# Shaping a minibinder against a SnoaL-like domain-containing protein

A tryptophan lies on a strand of the target, a SnoaL-like domain-containing protein, in a site it shares with phenylalanines, methionines and an arginine-bearing loop. Facing it is a three-helix minibinder of 71 residues.

Target sequence: MGDALKDTRAAVEAYLAALNAHDADAVAACVAEDFVNEHTSSLGRSRSGRAEYRAALTGFLEDFGDLHYLPERFLVDGESAAVPYVMTFRMRSAGDRPVRVRGVFVFTVAHGLITRRTDYWDSGEVQRQLA

Starting binder sequence: SDDDDLSDAEVREKGRKLMRKVRKVAEKNPGNTDPEFRRKLDQAIQAAFMALFDISARAVKKVEKLLEQIQ

Backbone model:
Amino acid sequence: MGDALKDTRAAVEAYLAALNAHDADAVAACVAEDFVNEHTSSLGRSRSGRAEYRAALTGFLEDFGDLHYLPERFLVDGESAAVPYVMTFRMRSAGDRPVRVRGVFVFTVAHGLITRRTDYWDSGEVQRQLA
Amino acid sequence: SDDDDLSDAEVREKGRKLMRKVRKVAEKNPGNTDPEFRRKLDQAIQAAFMALFDISARAVKKVEKLLEQIQ
């Protein structure tokens, strides 16, 4: 039980560190081959598979400059984790406008790799800051 | 080609153009307080963001439609 909690937290921390380093290969190495990146917005597009996820990361990192996730808490239960965060970036297509938005990642982890990420965030804050 | 057949690269490029266009509409209309205009502009900003955030062709279509309605 305690080792599963440490393993889950370590997998999530490595993933966030890789994202914050803007290292797309390192990010992809943190997720399982059958990884699901889930977005719950009606306009969202969930992605399935490490390869599809990796393919999308380069453009994402180009469009969202200076991307940084600040985890505010790590709420870990077995192989699941919820991480409230503050996300900051510069929107390149909006004149490098800085954006700061709060959200929550929910992760599942198996064998030291993230198998699922669900991303909940405040779209109203993003809309207001890009207006 | 039809919008449903767009590659991820095409969705991203359209998303960048639409984001710039939506923001230009906002910059040209700073005093327009009409609730319908404001609501559609806010929705267009959100959808343009989603086109880039999730590479969503559905979001691209929504921005294009909203811009037609407020121009």

All structures and outcomes here come from computation, not from experiment. Every replacement is in the binder, and each mutant is compared with the working design, the best one so far.

## Q46A+F49G

Q: On binder helix 2, Gln46 grazes target Ser123, Gly124 and Gln127, while Phe49 nestles among target Phe64, Phe89, Met91, Trp121, Val126 and Leu130. Would predicted binding be better or worse after Q46A+F49G?

A: Far worse, apparently. No reliable binding position emerges. Removing the ring probably empties a hydrophobic pocket, and glycine may loosen the helix, though Q46A could contribute.

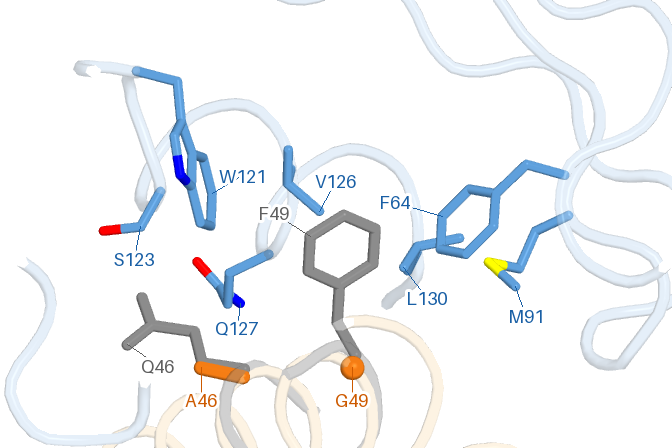
Q46A+F49G overlaid on the earlier pose near target Phe64, Trp121 and Gln127, with old side chains gray, new ones orange and target residues blue. Dashes in these pictures mark polar contacts in a single prediction; a bond that most other predictions lack is treated as absent in the text.

## D42F+L52M

Q: Also on helix 2, Asp42 hydrogen-bonds to target Gln127, and Leu52 rests against target Phe64 and Met91. Is D42F+L52M a predicted improvement or a regression?

A: A large regression. The binder cannot be placed with confidence. Either a bulky ring suits the polar contact poorly or methionine fits less snugly than branched leucine, or perhaps both.

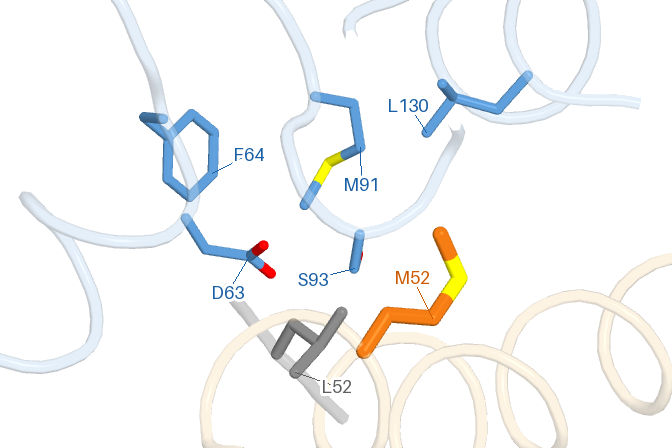
L52M near target Phe64 and Met91.

## M19A+D42A

Q: Met19 on helix 1 touches target Ser93 and Ala94, and binder Asp42 bonds to target Gln127. Does M19A+D42A raise, lower or preserve modelled binding?

A: It roughly preserves it, and the working design stays. The alanines still touch target Ser93 and Gln127, respectively. The lost hydrogen bond seems dispensable, although new salt bridges from helix 1 may compensate.

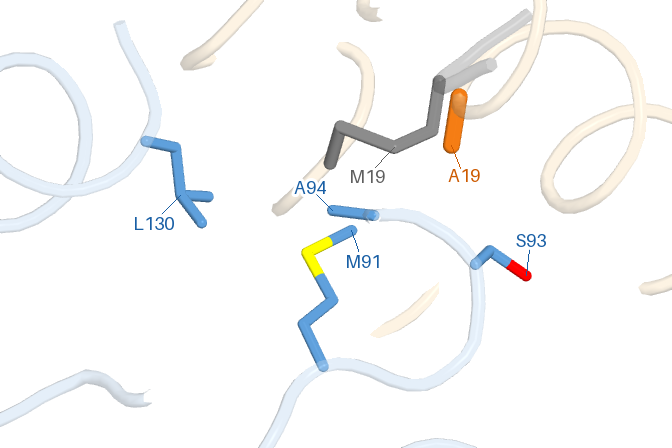
M19A near target Ser93 and Ala94.

## F53M+I55A

Q: Phe53 on helix 2 contacts target His39, Phe60, Phe64, Met87 and Trp121. In the following loop, Ile55 touches target Ala56 and bonds through its backbone to target Arg45. Does F53M+I55A retain less predicted affinity than the working design?

A: No, it holds more, and it becomes the working design. Met53 keeps target Phe60, Phe64 and Met87, Ala55 keeps the backbone bond, and binder Arg12 gains a salt bridge to target Asp63. Slimmer side chains may let the binder settle better, but neither replacement can be credited alone.

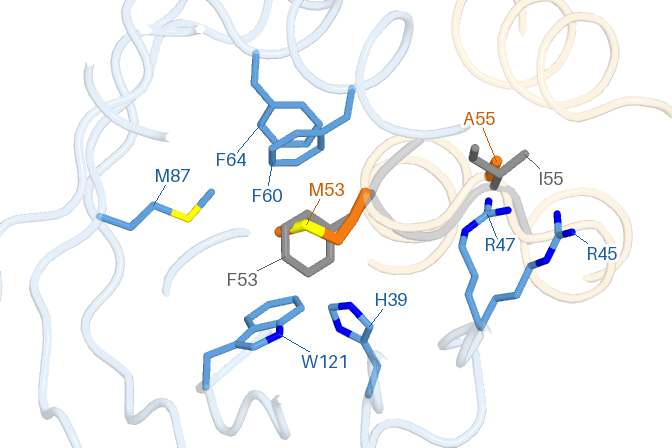
F53M+I55A near target Arg45, Phe60, Phe64 and Met87.

## M53A+R58M

Q: Binder Met53 lies against target Phe60, Phe64 and Met87, while Arg58 on helix 3 bonds to the target backbone at Ser42 and Gly44. Is M53A+R58M expected to retain, exceed or fall short of the working design's binding?

A: It falls short. Ala53 reaches only target Phe64, and Met58 trades the hydrogen bonds for contact with target Leu43. Alanine probably underfills the pocket, though the lost bonds may also count.

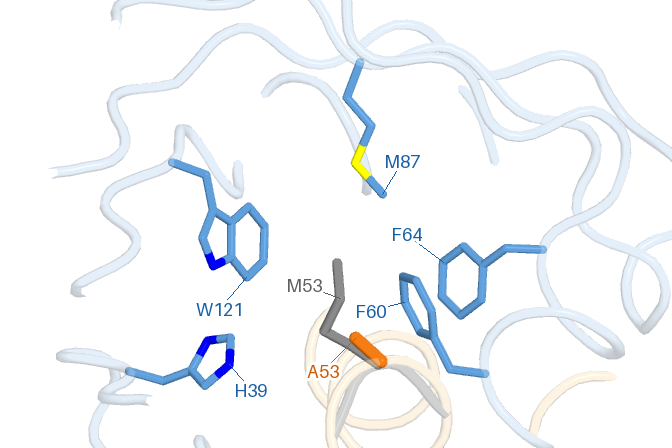
M53A near target Phe60, Phe64 and Met87.

## R12K+D54Q

Q: Arg12 on helix 1 touches target Gly59 and Phe60 and pairs with target Asp63. Asp54, ending helix 2, hydrogen-bonds to target His39 and the backbone of target Arg45. Would computed binding be better or worse after R12K+D54Q?

A: Much worse, it seems. The model finds no dependable arrangement, leaving no contacts to explain why. Lysine's smaller charged tip and glutamine's extra length are both suspects.

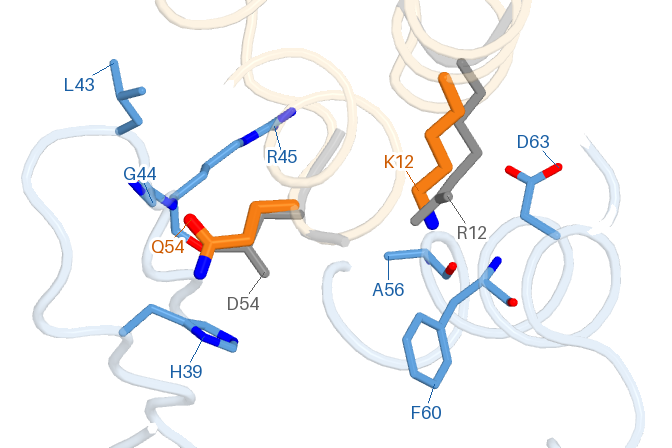
R12K+D54Q overlaid on the earlier pose near target His39, Arg45 and Asp63.

## M50G+D54Q

Q: Met50 on helix 2 leans on target Leu43 and Trp121, and binder Asp54 fits against target His39, Gly44 and Arg45. In predicted binding, is M50G+D54Q an improvement or a regression?

A: A regression. Gly50 hardly reaches target Trp121, and Gln54 no longer sits against target Gly44 and Arg45. Lost packing at either position could be responsible.

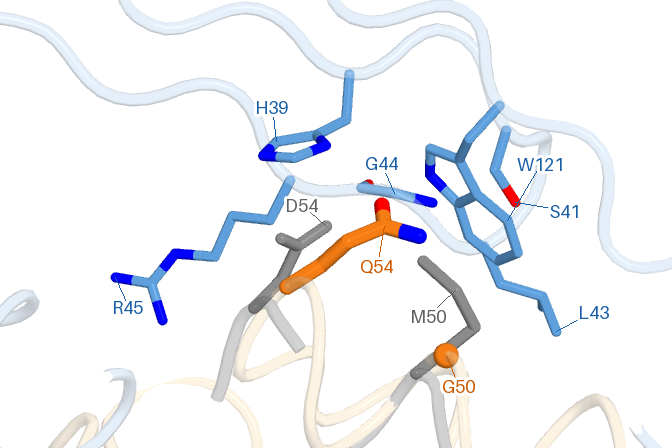
M50G+D54Q near target His39, Leu43 and Trp121.

## D42E+D54E

Q: Binder Asp42 and Asp54 hydrogen-bond to target Gln127 and His39, respectively. Does lengthening both through D42E+D54E raise, lower or preserve modelled binding?

A: It lowers it. Glu42 loses its hydrogen bond, while Glu54 keeps its bonds but gives up packing against target Gly44 and Arg45. Charge is unchanged, so length is the likely problem.

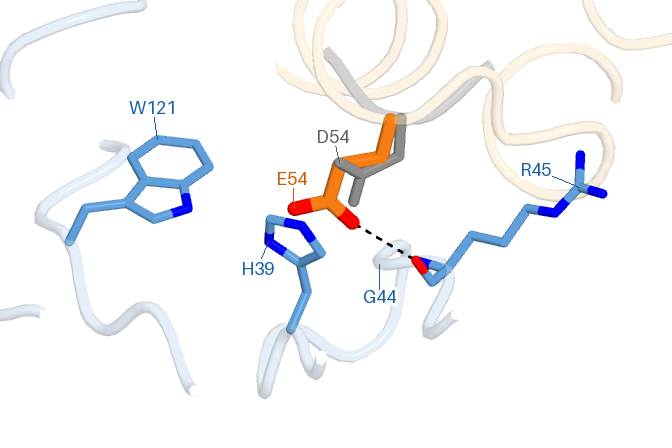
D54E near target His39, Gly44 and Arg45.

## R20T+A59L

Q: Arg20 on helix 1 only brushes target Ser93, as Ala59 on helix 3 does target Leu43. Does R20T+A59L retain less predicted affinity than the working design?

A: Yes, far less. Thr20 stays peripheral. Leu59 presses on target Leu43, while binder Ser56 and Arg58 lose backbone partners at target Leu43 and Ser42. The added bulk may displace that loop, though threonine could also weaken helix 1.

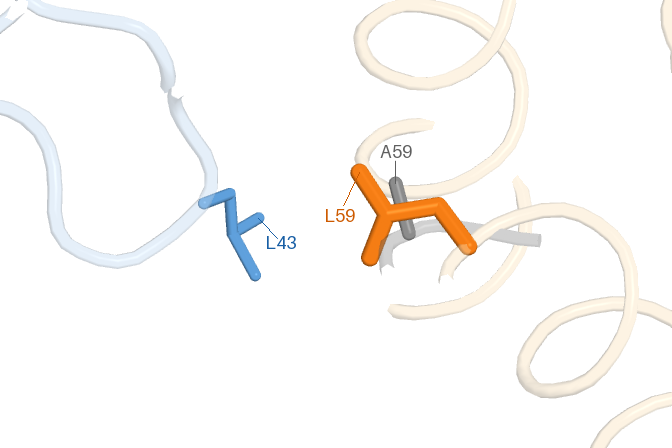
A59L beside target Leu43.

## R12K+R23K

Q: Binder Arg12 pairs with target Asp63. Further along helix 1, Arg23 bonds to the backbone of target Ala94, near the like charge of target Arg97. Is R12K+R23K predicted to retain, exceed or fall short of the working design's binding?

A: It falls far short. Lys12 keeps the salt bridge but leaves target Gly59 and Phe60. Lys23 bonds to the target backbone at Leu130 and Ala131. Both mutants containing R12K fare badly, suggesting that arginine offers more than charge there, though neither isolates it.

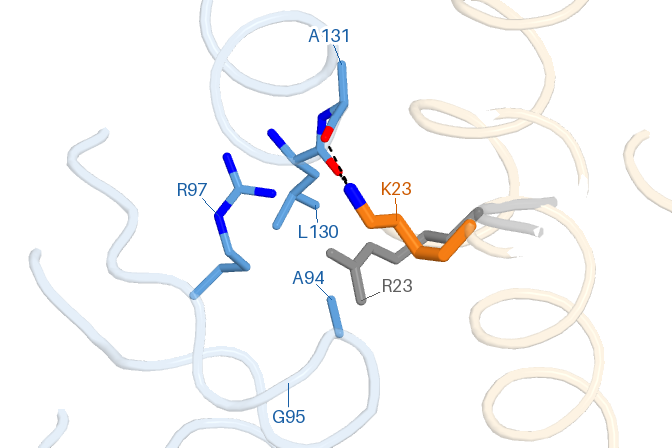
R23K near target Ala94, Arg97, Leu130 and Ala131.

## D54N+A55K

Q: Binder Asp54 hydrogen-bonds to target His39, and the backbone of binder Ala55 to target Arg45. Would modelled binding be better or worse after D54N+A55K?

A: Far worse, apparently. Both bonds disappear, although Asn54 keeps its packing. Lys55 lies against target Arg47, so adding a positive charge while removing a negative one plausibly causes repulsion from the target's arginines.

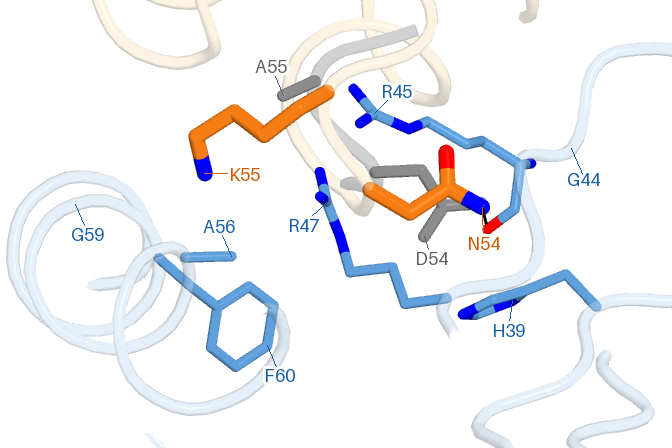
D54N+A55K near target His39, Arg45 and Arg47.

## D54T+V63A

Q: Binder Asp54 sits against target His39, Gly44 and Arg45, whereas Val63 on helix 3 has no lasting target contact. Is D54T+V63A a computed improvement or a regression?

A: An improvement, and both replacements join the working design. Thr54 keeps that packing and the bond to the backbone of target Arg45, but not the bond to target His39. That bond and the negative charge therefore appear optional. Compact shape may matter more, although V63A could help indirectly.

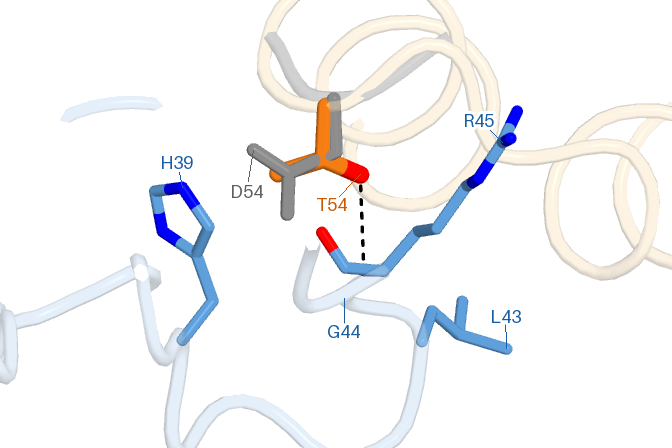
D54T near target His39, Gly44 and Arg45.

## D8G+R16Q

Q: On helix 1, Asp8 forms salt bridges with target Arg45 and Arg47, and Arg16 with target Asp63. Does D8G+R16Q raise, lower or preserve predicted binding?

A: It lowers it sharply. No convincing complex forms in the model. These charge pairs probably orient helix 1, but their separate shares are unknown.

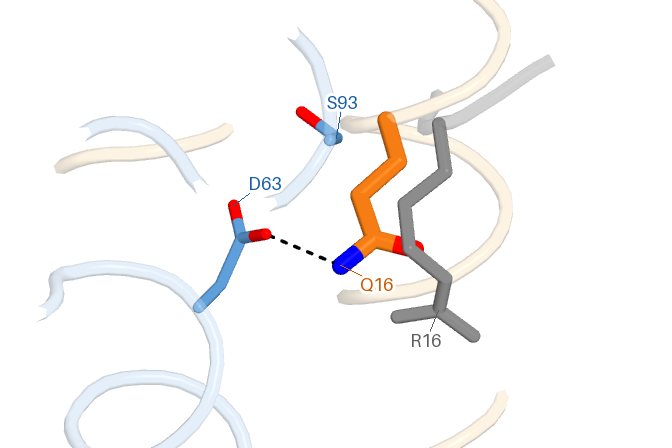
R16Q near target Asp63 and Ser93.

## A57P+K62L

Q: On helix 3, Ala57 has no regular partner and Lys62 rests on target Leu43. Does A57P+K62L retain less modelled affinity than the working design?

A: No, it retains about the same, and is not carried forward. Leu62 keeps the contact and Pro57 skims target Arg45. Leucine can presumably stand in for lysine's hydrocarbon stem, and proline is often tolerated where a helix begins.

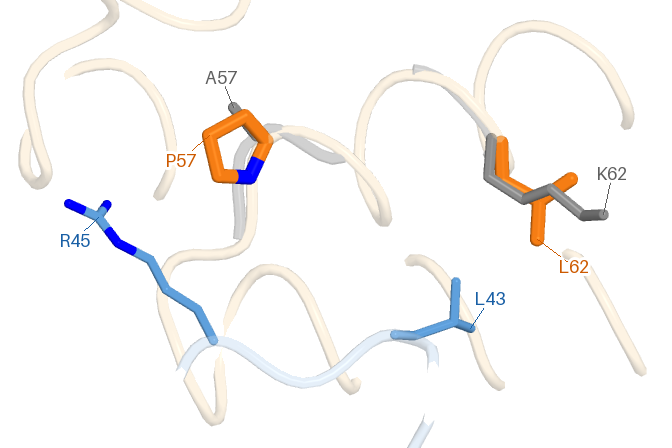
A57P+K62L near target Leu43 and Arg45.

## D42G+R58A

Q: Binder Asp42 bonds to target Gln127, and binder Arg58 to the backbone of target Ser42. Is D42G+R58A expected to retain, exceed or fall short of the working design's binding?

A: It roughly retains it, so the working design stands. Both bonds vanish, leaving faint contacts with target Gln127 and Leu43. Such bonds may add little because water can replace them.

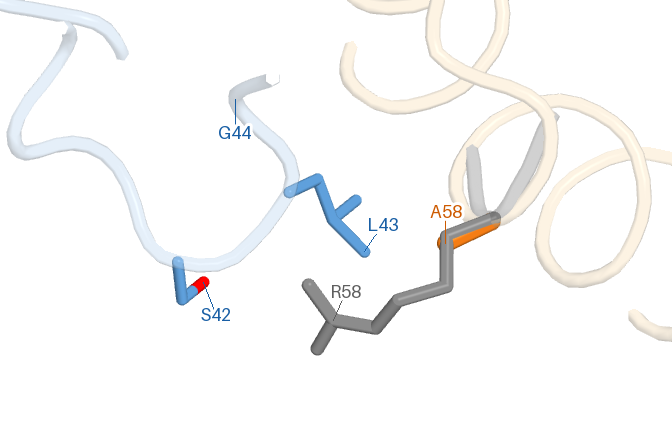
R58A near target Ser42, Leu43 and Gly44.

## R23M+Q46D

Q: Binder Arg23 now bonds to the backbone of target Leu130, still near target Arg97, and binder Gln46 bonds to target Ser123. Would predicted binding be better or worse after R23M+Q46D?

A: Neither; it should be similar, and the mutant is set aside. Met23 touches target Ala94 and Leu130, and Asp46 keeps the bond to target Ser123. Relief from repulsion may offset the lost backbone bond.

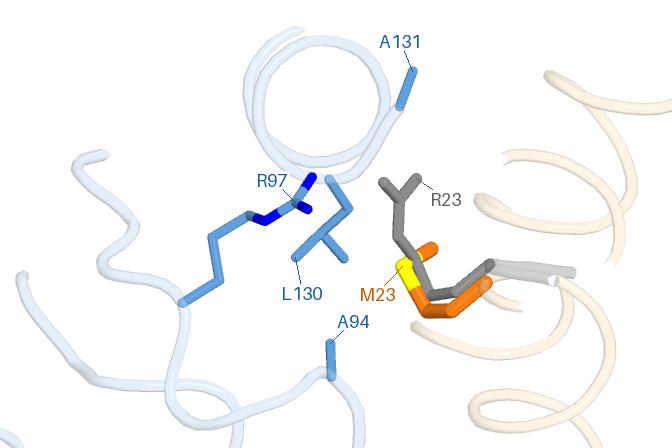
R23M near target Ala94, Arg97 and Leu130.

## R23M+A26V

Q: On helix 1, Arg23 contacts target Ala94 and Leu130, while Ala26 makes no consistent contact. Is R23M+A26V a modelled improvement or a regression?

A: Neither; it performs on par and is not kept. Met23 lies against target Ala94, Arg97 and Leu130, and Val26 reaches target Ala131. Binder Phe49 loses touch with target Leu130, so gains and losses may cancel.

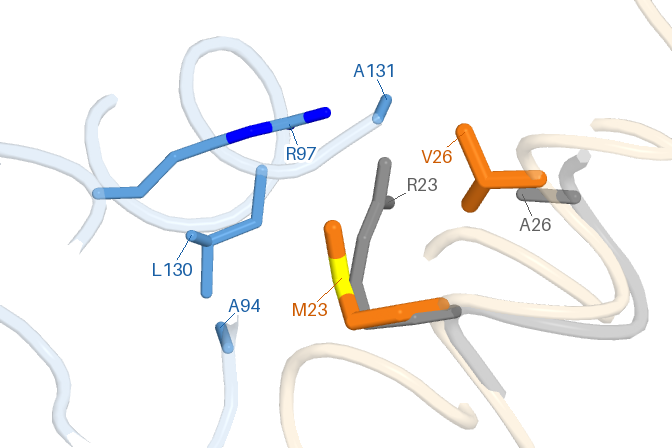
R23M+A26V near target Ala94, Arg97, Leu130 and Ala131.

## The resulting design

The best design is F53M+D54T+I55A+V63A, predicted to bind far better than the start, with a confidently modelled interface.

Final sequence: SDDDDLSDAEVREKGRKLMRKVRKVAEKNPGNTDPEFRRKLDQAIQAAFMALMTASARAVKKAEKLLEQIQ

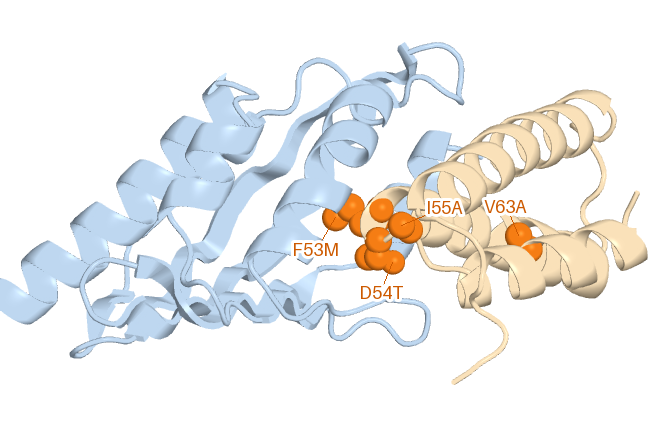
The whole final complex, with the target pale blue, the binder pale orange and side chains that differ from the start as orange spheres.

## What this target wants

Because the replacements come in pairs, lessons about single positions are inferences. The predictions favor a hydrophobic face on binder helix 2, with aromatic Phe49 supported by Met50, Leu52 and a flexible Met53, covering the patch around target Phe64 and Trp121. Beside the target's arginine-bearing loop, they favor compact binder residues such as Thr54, Ala55 and Ala59. On helix 1 they favor complementary charges, with binder Asp8 facing target Arg45 and Arg47, and binder Arg12 and Arg16 facing target Asp63.

There is more latitude at binder positions 19, 23, 26, 46, 57, 58 and 62, and position 42 accepts small residues. The predictions argue against stripping side chains from the hydrophobic face, removing the helix 1 salt bridges, lengthening binder position 54, enlarging position 59, or placing lysine at position 12 or 55.